Student: Which surface of the target does the binder cover?

Tutor: It covers a helical face and neighbouring loops of an OmpA family protein from Vibrio parahaemolyticus. The structures and binding effects discussed here all come from computed models rather than measurements.

Student: The target sequence is: APVIIDEAPVIEPEPQTVTTTQMVSLSAESLFGFDSSELTYNADLESLAEQLTQYSEDKVQIVGHTDSTGPEAYNQRLSERRAQAVADYLKRMGIAESRLSVEGQGESHPIASNDTAEGRAQNRRVEVVFDTTVEETQPVTTPSGAEE

The starting minibinder, of 94 residues, is: SEESIVEALVRNLSEFEELSEVLKRKVSNPEFQRKLERVERRLRRMRRSGRASKEEKEEVFDELFDLLNSIEDPEDRHEQFARLMKIIEREAKR

A model of the two together, with the target as the first chain:
Amino acid sequence: APVIIDEAPVIEPEPQTVTTTQMVSLSAESLFGFDSSELTYNADLESLAEQLTQYSEDKVQIVGHTDSTGPEAYNQRLSERRAQAVADYLKRMGIAESRLSVEGQGESHPIASNDTAEGRAQNRRVEVVFDTTVEETQPVTTPSGAEE
Amino acid sequence: SEESIVEALVRNLSEFEELSEVLKRKVSNPEFQRKLERVERRLRRMRRSGRASKEEKEEVFDELFDLLNSIEDPEDRHEQFARLMKIIEREAKR
Repeated sequence: APVIIDEAPVIEPEPQTVTTTQMVSLSAESLFGFDSSELTYNADLESLAEQLTQYSEDKVQIVGHTDSTGPEAYNQRLSERRAQAVADYLKRMGIAESRLSVEGQGESHPIASNDTAEGRAQNRRVEVVFDTTVEETQPVTTPSGAEE
Repeated sequence: SEESIVEALVRNLSEFEELSEVLKRKVSNPEFQRKLERVERRLRRMRRSGRASKEEKEEVFDELFDLLNSIEDPEDRHEQFARLMKIIEREAKR
């Protein structure tokens, strides 16, 4: 009787990729101190740069934010300059410019109340949003016979 | 707009200069004081000539608000922004 060949083509495992979106929020005071848009040393930003070099093709979105103090037009430009300063730092650390997008949102996206000092401090921030894509290999299951 | 804010400051120059003197006494940083004095000179020139390009107004706007944003204490900074905005919004009665 003919043998039924039920073997599907042997397909080498295709790499599976898992993409996770991460966001790191860095306070404006920690990034700029009392300067409006010139970066000061920041260990968290340095660590982020090191992390981002591990994902050489993934996009990085840099979004600046302010509190509601002052004119909206000024806050929009301030947030853009602050985001750009972070992007320029990342480029110096080796992150390809093609990976980076820079936005300012001014005061339009608060995460805390602008009516309190504490809330305003939280709103003054730069958010760095990026994907991490890693390959996942499936284990190969092989039936084994016992050896002696 | 940036232009309208600068125009309001030029119209209300004496009030701005009073605020500027308060700021110079509160902020001892010489660079802050020099930059603030430069803003004052630019506004006075605009007042005298009655003319300023859009670019000149935008430059003064950015320079002034960058100075205010450089005030070290965030809550003092917030208060000084509020005082400046009152000068700009002089449409309301006392």

What does the binder mutation F81->Y do?

Tutor: F81, in helix 5, rests against the target's T69, G70 and P71. The mutation is expected to reduce affinity. No reliable pose emerges, perhaps because the added hydroxyl fits poorly against this loop.

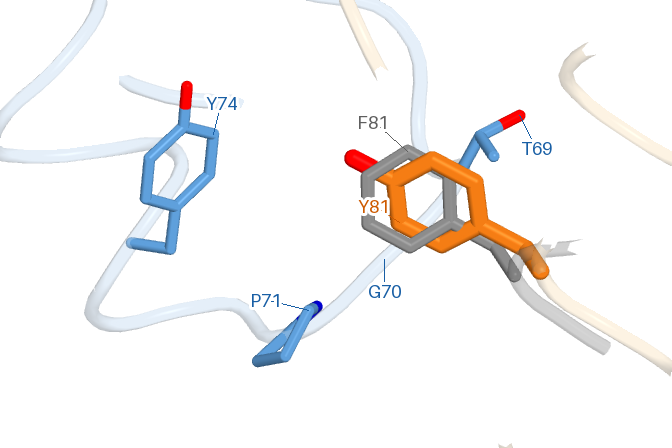
F81->Y beside target T69, G70, P71 and Y74, with the old side chain gray, the new one orange and target residues blue. These views use one predicted model apiece and draw its polar contacts as dashes; a bond that most other predictions lack is treated as absent in the text.

Student: What about E2->L/F65->Y/F81->L?

Tutor: Besides F81, this changes E2 in helix 1, which touches target A73 and pairs with target R77, and F65 in helix 4, which meets target P71 and Y74. Predicted affinity decreases sharply, and the binder's placement is uncertain. No single mutation can be blamed.

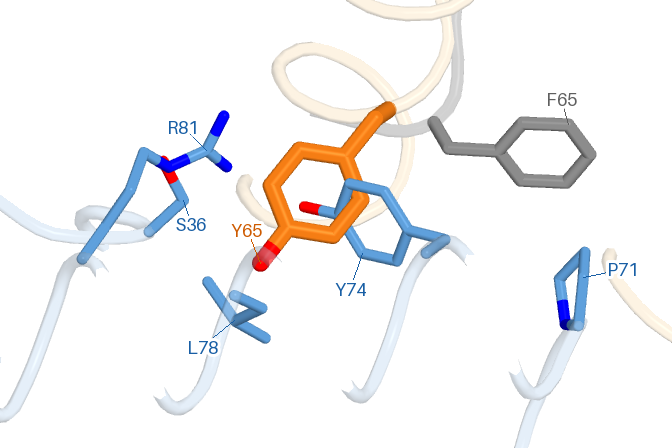
F65->Y, overlaid on the earlier pose, with target S36, P71, Y74, L78 and R81.

Student: And E72->W?

Tutor: E72 sits in a binder loop against target F34. The predicted effect is strongly negative. Tryptophan may be too bulky here, though there is no dependable pose to confirm that.

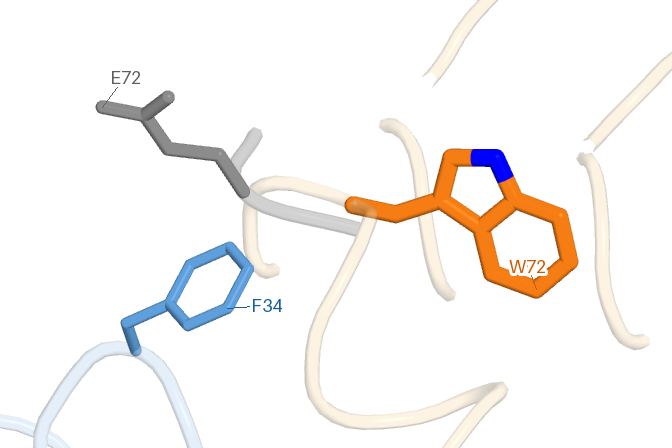
E72->W beside target F34.

Student: How does D66->E fare?

Tutor: D66, in helix 4, hydrogen-bonds to target Y74 and forms a salt bridge with target R81. Predicted affinity is essentially unchanged. Glutamate keeps these interactions, suggesting that either acid can reach, although a backbone hydrogen bond from binder F65 to target Y74 disappears. The starting design remains the current lead.

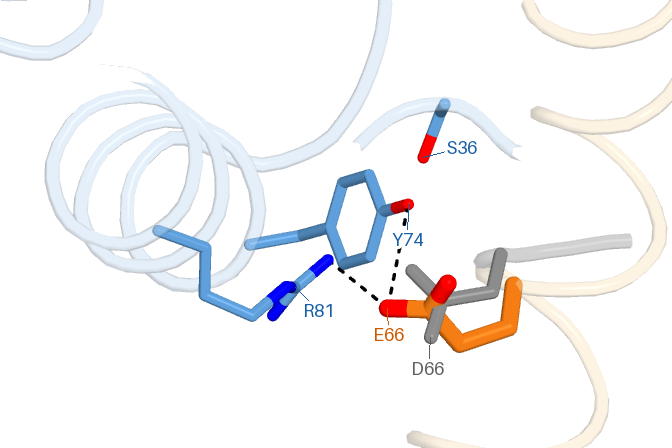
D66->E with target S36, Y74 and R81.

Student: What happens with F65->W?

Tutor: F65 lies against the rings of target P71 and Y74. The modelled interface deteriorates badly. The binder cannot be placed reliably, possibly because the larger indole disturbs a close fit.

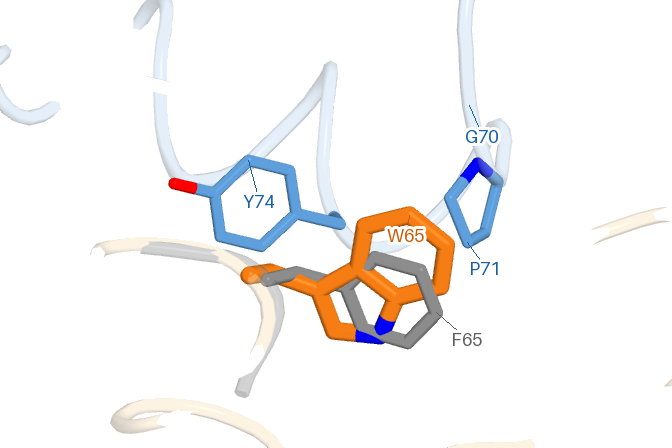
F65->W with target G70, P71 and Y74.

Student: And the candidate E75->F/R77->K/M85->S?

Tutor: All lie in helix 5. E75 touches target A117 and pairs with target R120, binder R77 sits near the like-charged target R124, and M85 touches target P71. This candidate is predicted to impair binding severely, and its pose is unresolved. Losing the acid or the methionine packing could each contribute.

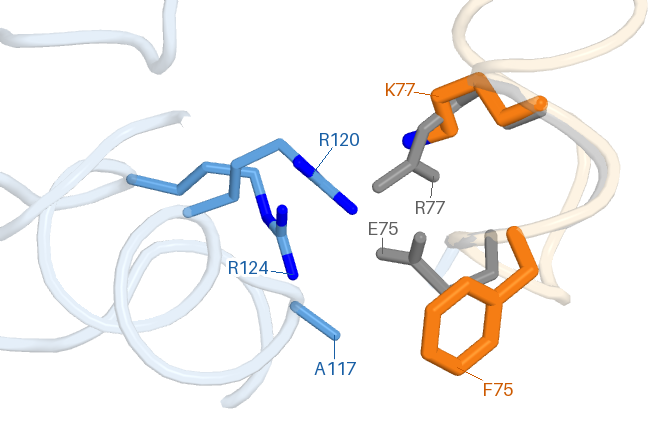
R77->K/E75->F, overlaid on the earlier pose, with target A117, R120 and R124.

Student: What about R25->E/E55->K/P74->D?

Tutor: R25 in helix 2 and E55 in helix 4 make no lasting target contact, while P74 in helix 5 only grazes target E29 and R124. Predicted affinity increases greatly, and all three mutations enter the current lead. The new D74 touches target A117 and forms salt bridges with R120 and R124, despite the target's acidic D67 nearby. That charge pairing is a plausible cause, but no candidate isolates it.

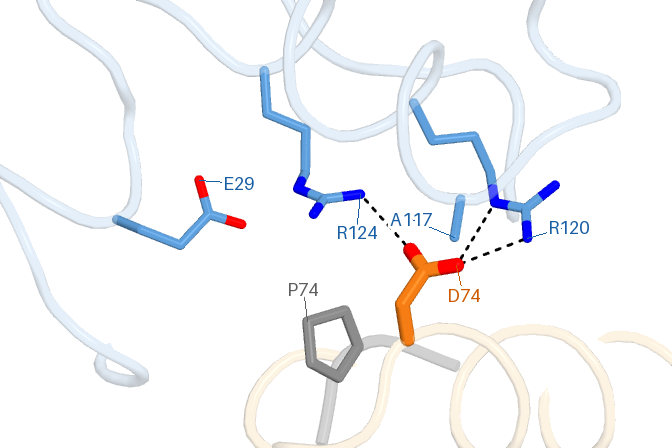
P74->D with target E29, A117, R120 and R124.

Student: On that background, what does N69->W/R77->Q/H78->N do?

Tutor: N69, in helix 4, touches target Y74. In helix 5, binder R77 lies near target R124, and H78 hydrogen-bonds to target T69 while leaning on R120. The combination is expected to reduce affinity greatly. Without a trustworthy pose, crowding by tryptophan and loss of the histidine contacts are only possibilities.

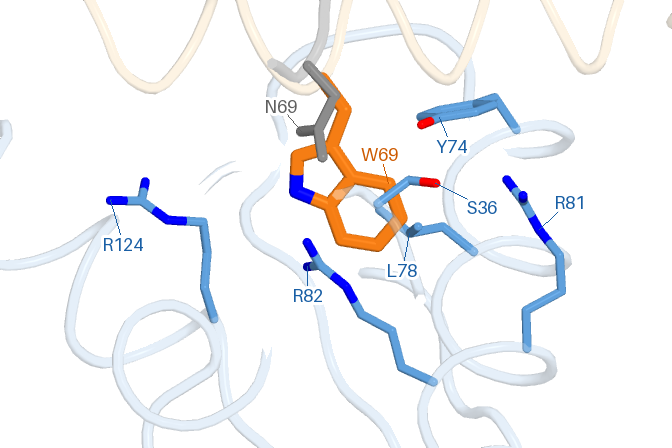
N69->W, overlaid on the earlier pose, with target S36, Y74, L78, R81, R82 and R124.

Student: And D62->F?

Tutor: D62, in helix 4, forms a salt bridge with target R77. The modelled interface improves, so F62 joins the current lead. Its ring lies against target Y74 and R77. Arginine offers a flat guanidinium group and a hydrocarbon stem as well as charge, and packing here seems to be worth more than the lost salt bridge.

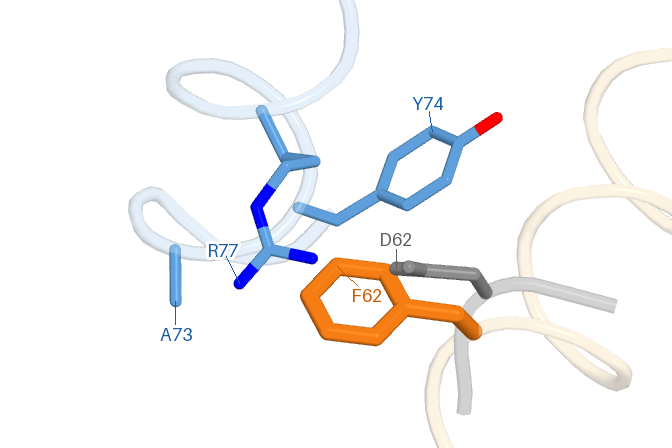
D62->F with target A73, Y74 and R77.

Student: What does L19->F do?

Tutor: L19, in helix 2, has no stable contact with the target. The predicted effect is neutral. Phenylalanine makes none either, which probably explains why, and the leucine stays.

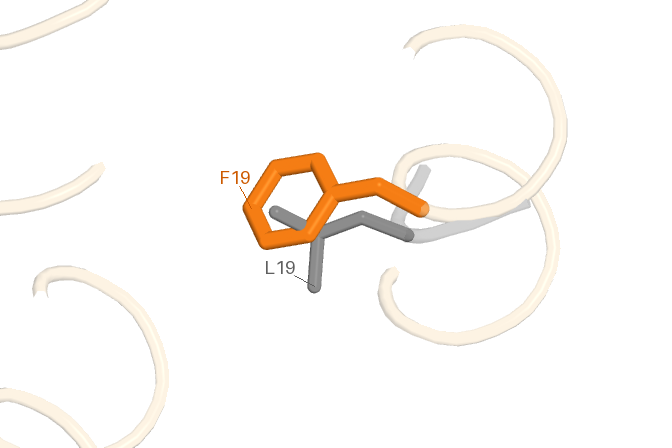
L19->F, with no target residue close enough to draw.

Student: How about E75->M?

Tutor: E75 still touches target A117 and pairs with target R120. Predicted affinity decreases steeply. Methionine holds neither contact, suggesting that the negative charge helps anchor this part of helix 5.

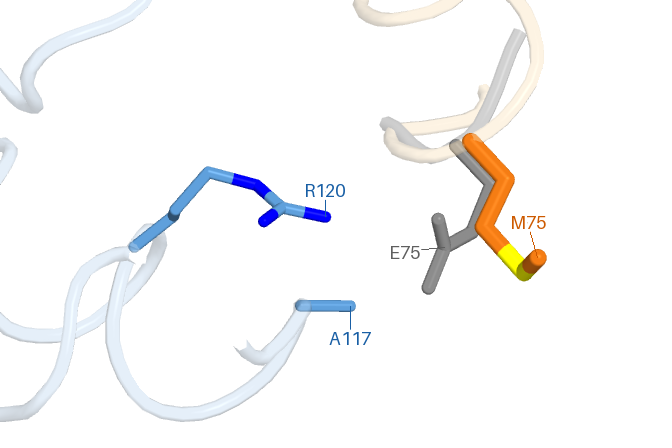
E75->M with target A117 and R120.

Student: And R42->K?

Tutor: R42, in helix 3, does not consistently reach the target. The modelled interface is about as good as before. Lysine keeps the charge and likewise finds no partner, and the mutation is not carried forward.

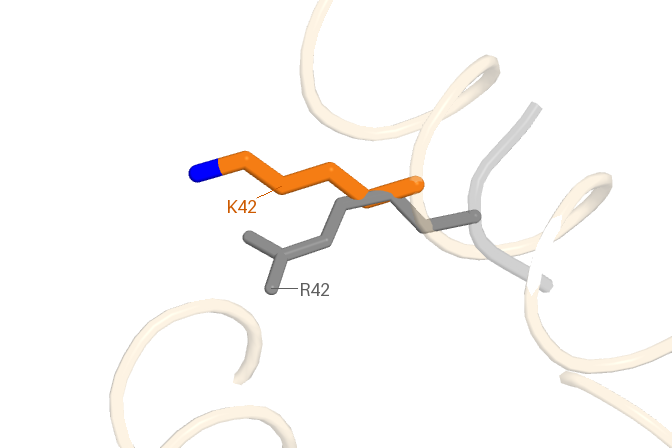
R42->K, with no target residue within drawing range.

Student: What about R42->K/R47->K/F81->M?

Tutor: Neither helix 3 arginine engages the target steadily, whereas F81 covers target T69, G70 and P71. Predicted affinity stays about level, so the current lead stands. M81 keeps target T69 and G70 but loses P71, and binder D66 loses a hydrogen bond it makes to target S36 in the current lead. A flexible nonpolar side chain appears to be an adequate substitute.

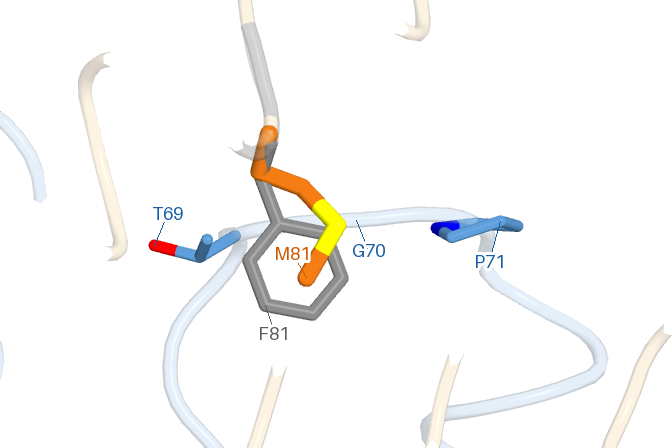
F81->M with target T69, G70 and P71.

Student: What does the charge reversal E2->R do?

Tutor: In the current lead, E2 touches only target A73. The mutation is expected to leave affinity much the same, and it is not kept. Arginine just brushes A73, so this position probably contributes little.

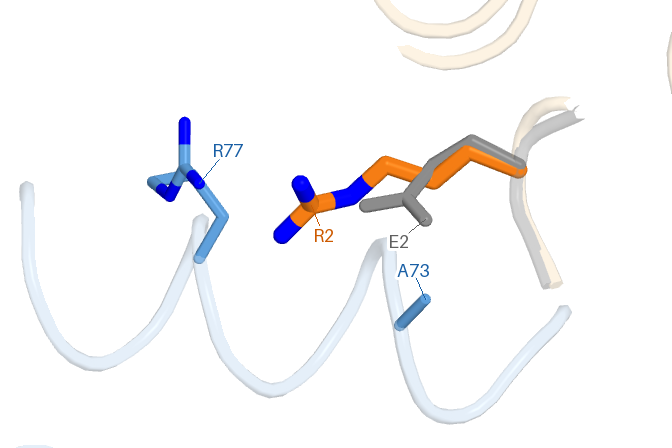
E2->R with target A73 and R77.

Student: How does F65->W fare in the current lead?

Tutor: F65 still sits against target P71 and Y74. The predicted effect is negative. W65 touches both, but binder F81 loses target P71, and binder D66 loses its hydrogen bond to target S36. The larger ring may push its neighbours out of place, although similar losses are tolerated with M81, so they are not a full explanation.

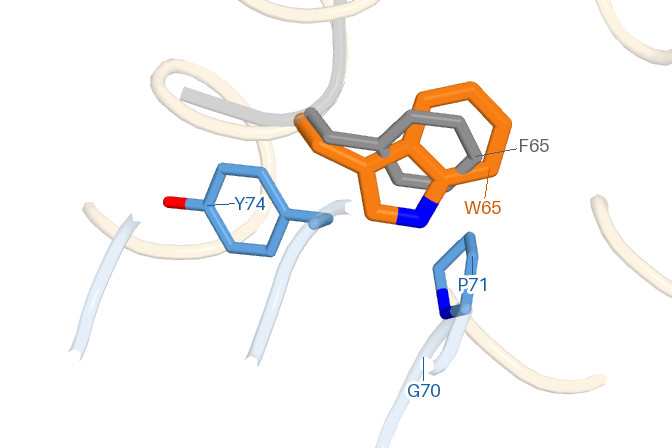
F65->W beside target G70, P71 and Y74.

Student: And S4->E/E15->D/F81->M?

Tutor: S4 in helix 1 and E15 in helix 2 lack persistent target contacts, while F81 lies along target T69, G70 and P71. Little change in binding is predicted, and the current lead is retained. M81 again gives up target P71, and binder D66 its bond to target S36, which suggests that those contacts are dispensable.

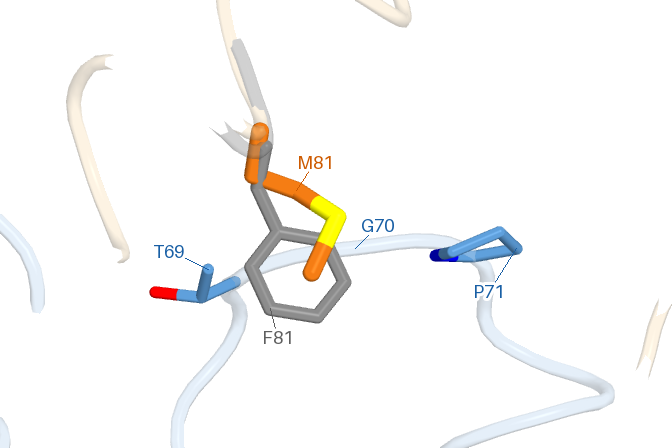
F81->M beside target T69, G70 and P71.

Student: What about F65->V?

Tutor: The phenylalanine spans target P71 and Y74. This mutation is predicted to impair binding greatly. Valine touches only Y74, and is probably too short to fill the space between those rings.

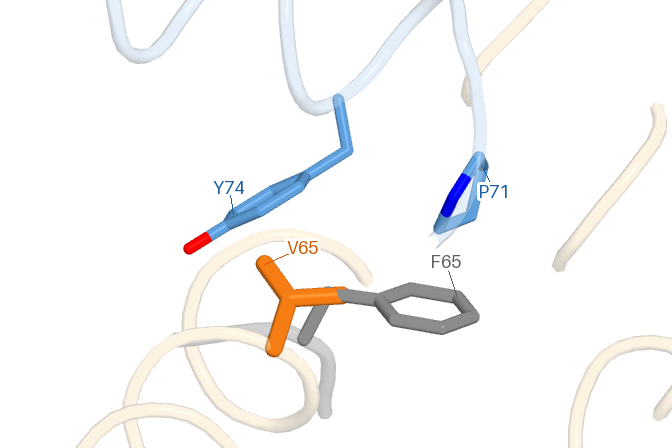
F65->V with target P71 and Y74.

Student: And F65->P/R77->M/F81->H?

Tutor: F65 meets target P71 and Y74, binder R77 neighbours target R124, and F81 covers the target loop from T69 to P71. The modelled interface deteriorates severely, leaving no credible pose. Proline may distort helix 4 and histidine may be too polar, but the effects cannot be separated.

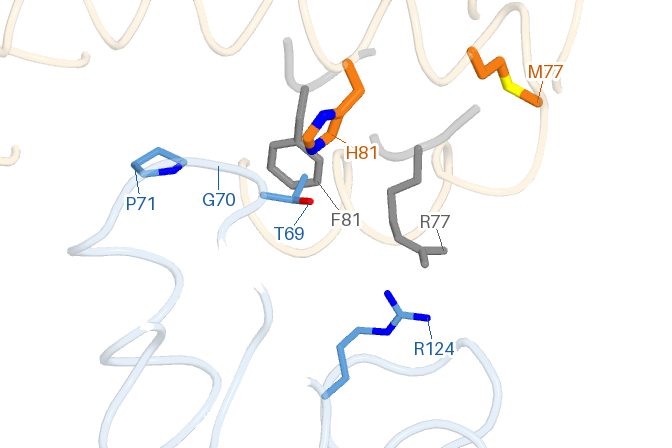
F81->H/R77->M, overlaid on the earlier pose, with target T69, G70, P71 and R124.

Student: Which design comes out best overall?

Tutor: The one carrying R25->E/E55->K/D62->F/P74->D. Its interface is modelled with confidence, and its predicted affinity is far above that of the starting design.

Its sequence is: SEESIVEALVRNLSEFEELSEVLKEKVSNPEFQRKLERVERRLRRMRRSGRASKKEKEEVFFELFDLLNSIEDDEDRHEQFARLMKIIEREAKR

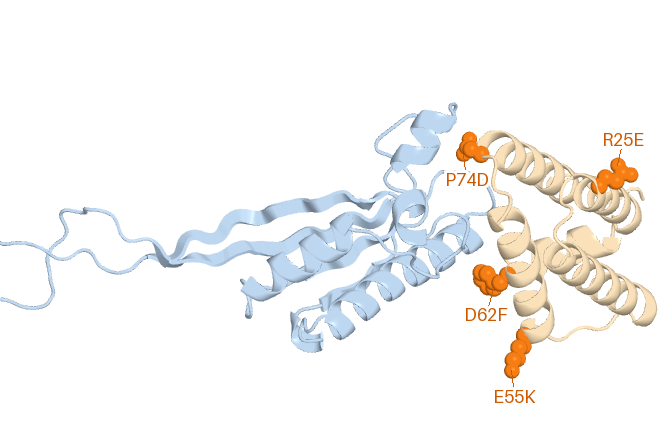
The final complex, with the target pale blue, the binder pale orange and side chains that differ from the start as orange spheres.

Student: So what does this target want from a binder?

Tutor: The predictions favor well-fitted nonpolar side chains around target P71 and Y74. That means phenylalanine at binder position 65, another at 62 against target Y74 and R77, and phenylalanine or methionine at 81 against target T69 and G70. Binder I5, F61 and M85 complete this patch and H78 hydrogen-bonds to target T69, though none of these is tested alone.

They also favor acids facing the target's other arginines: aspartate or glutamate at binder position 66 for R81, glutamate at 75 for R120, and probably aspartate at 74 for R120 and R124. They argue against tryptophan or valine at binder position 65, tyrosine at 81, tryptophan at 72, and trading the acid at 75 for a nonpolar side chain.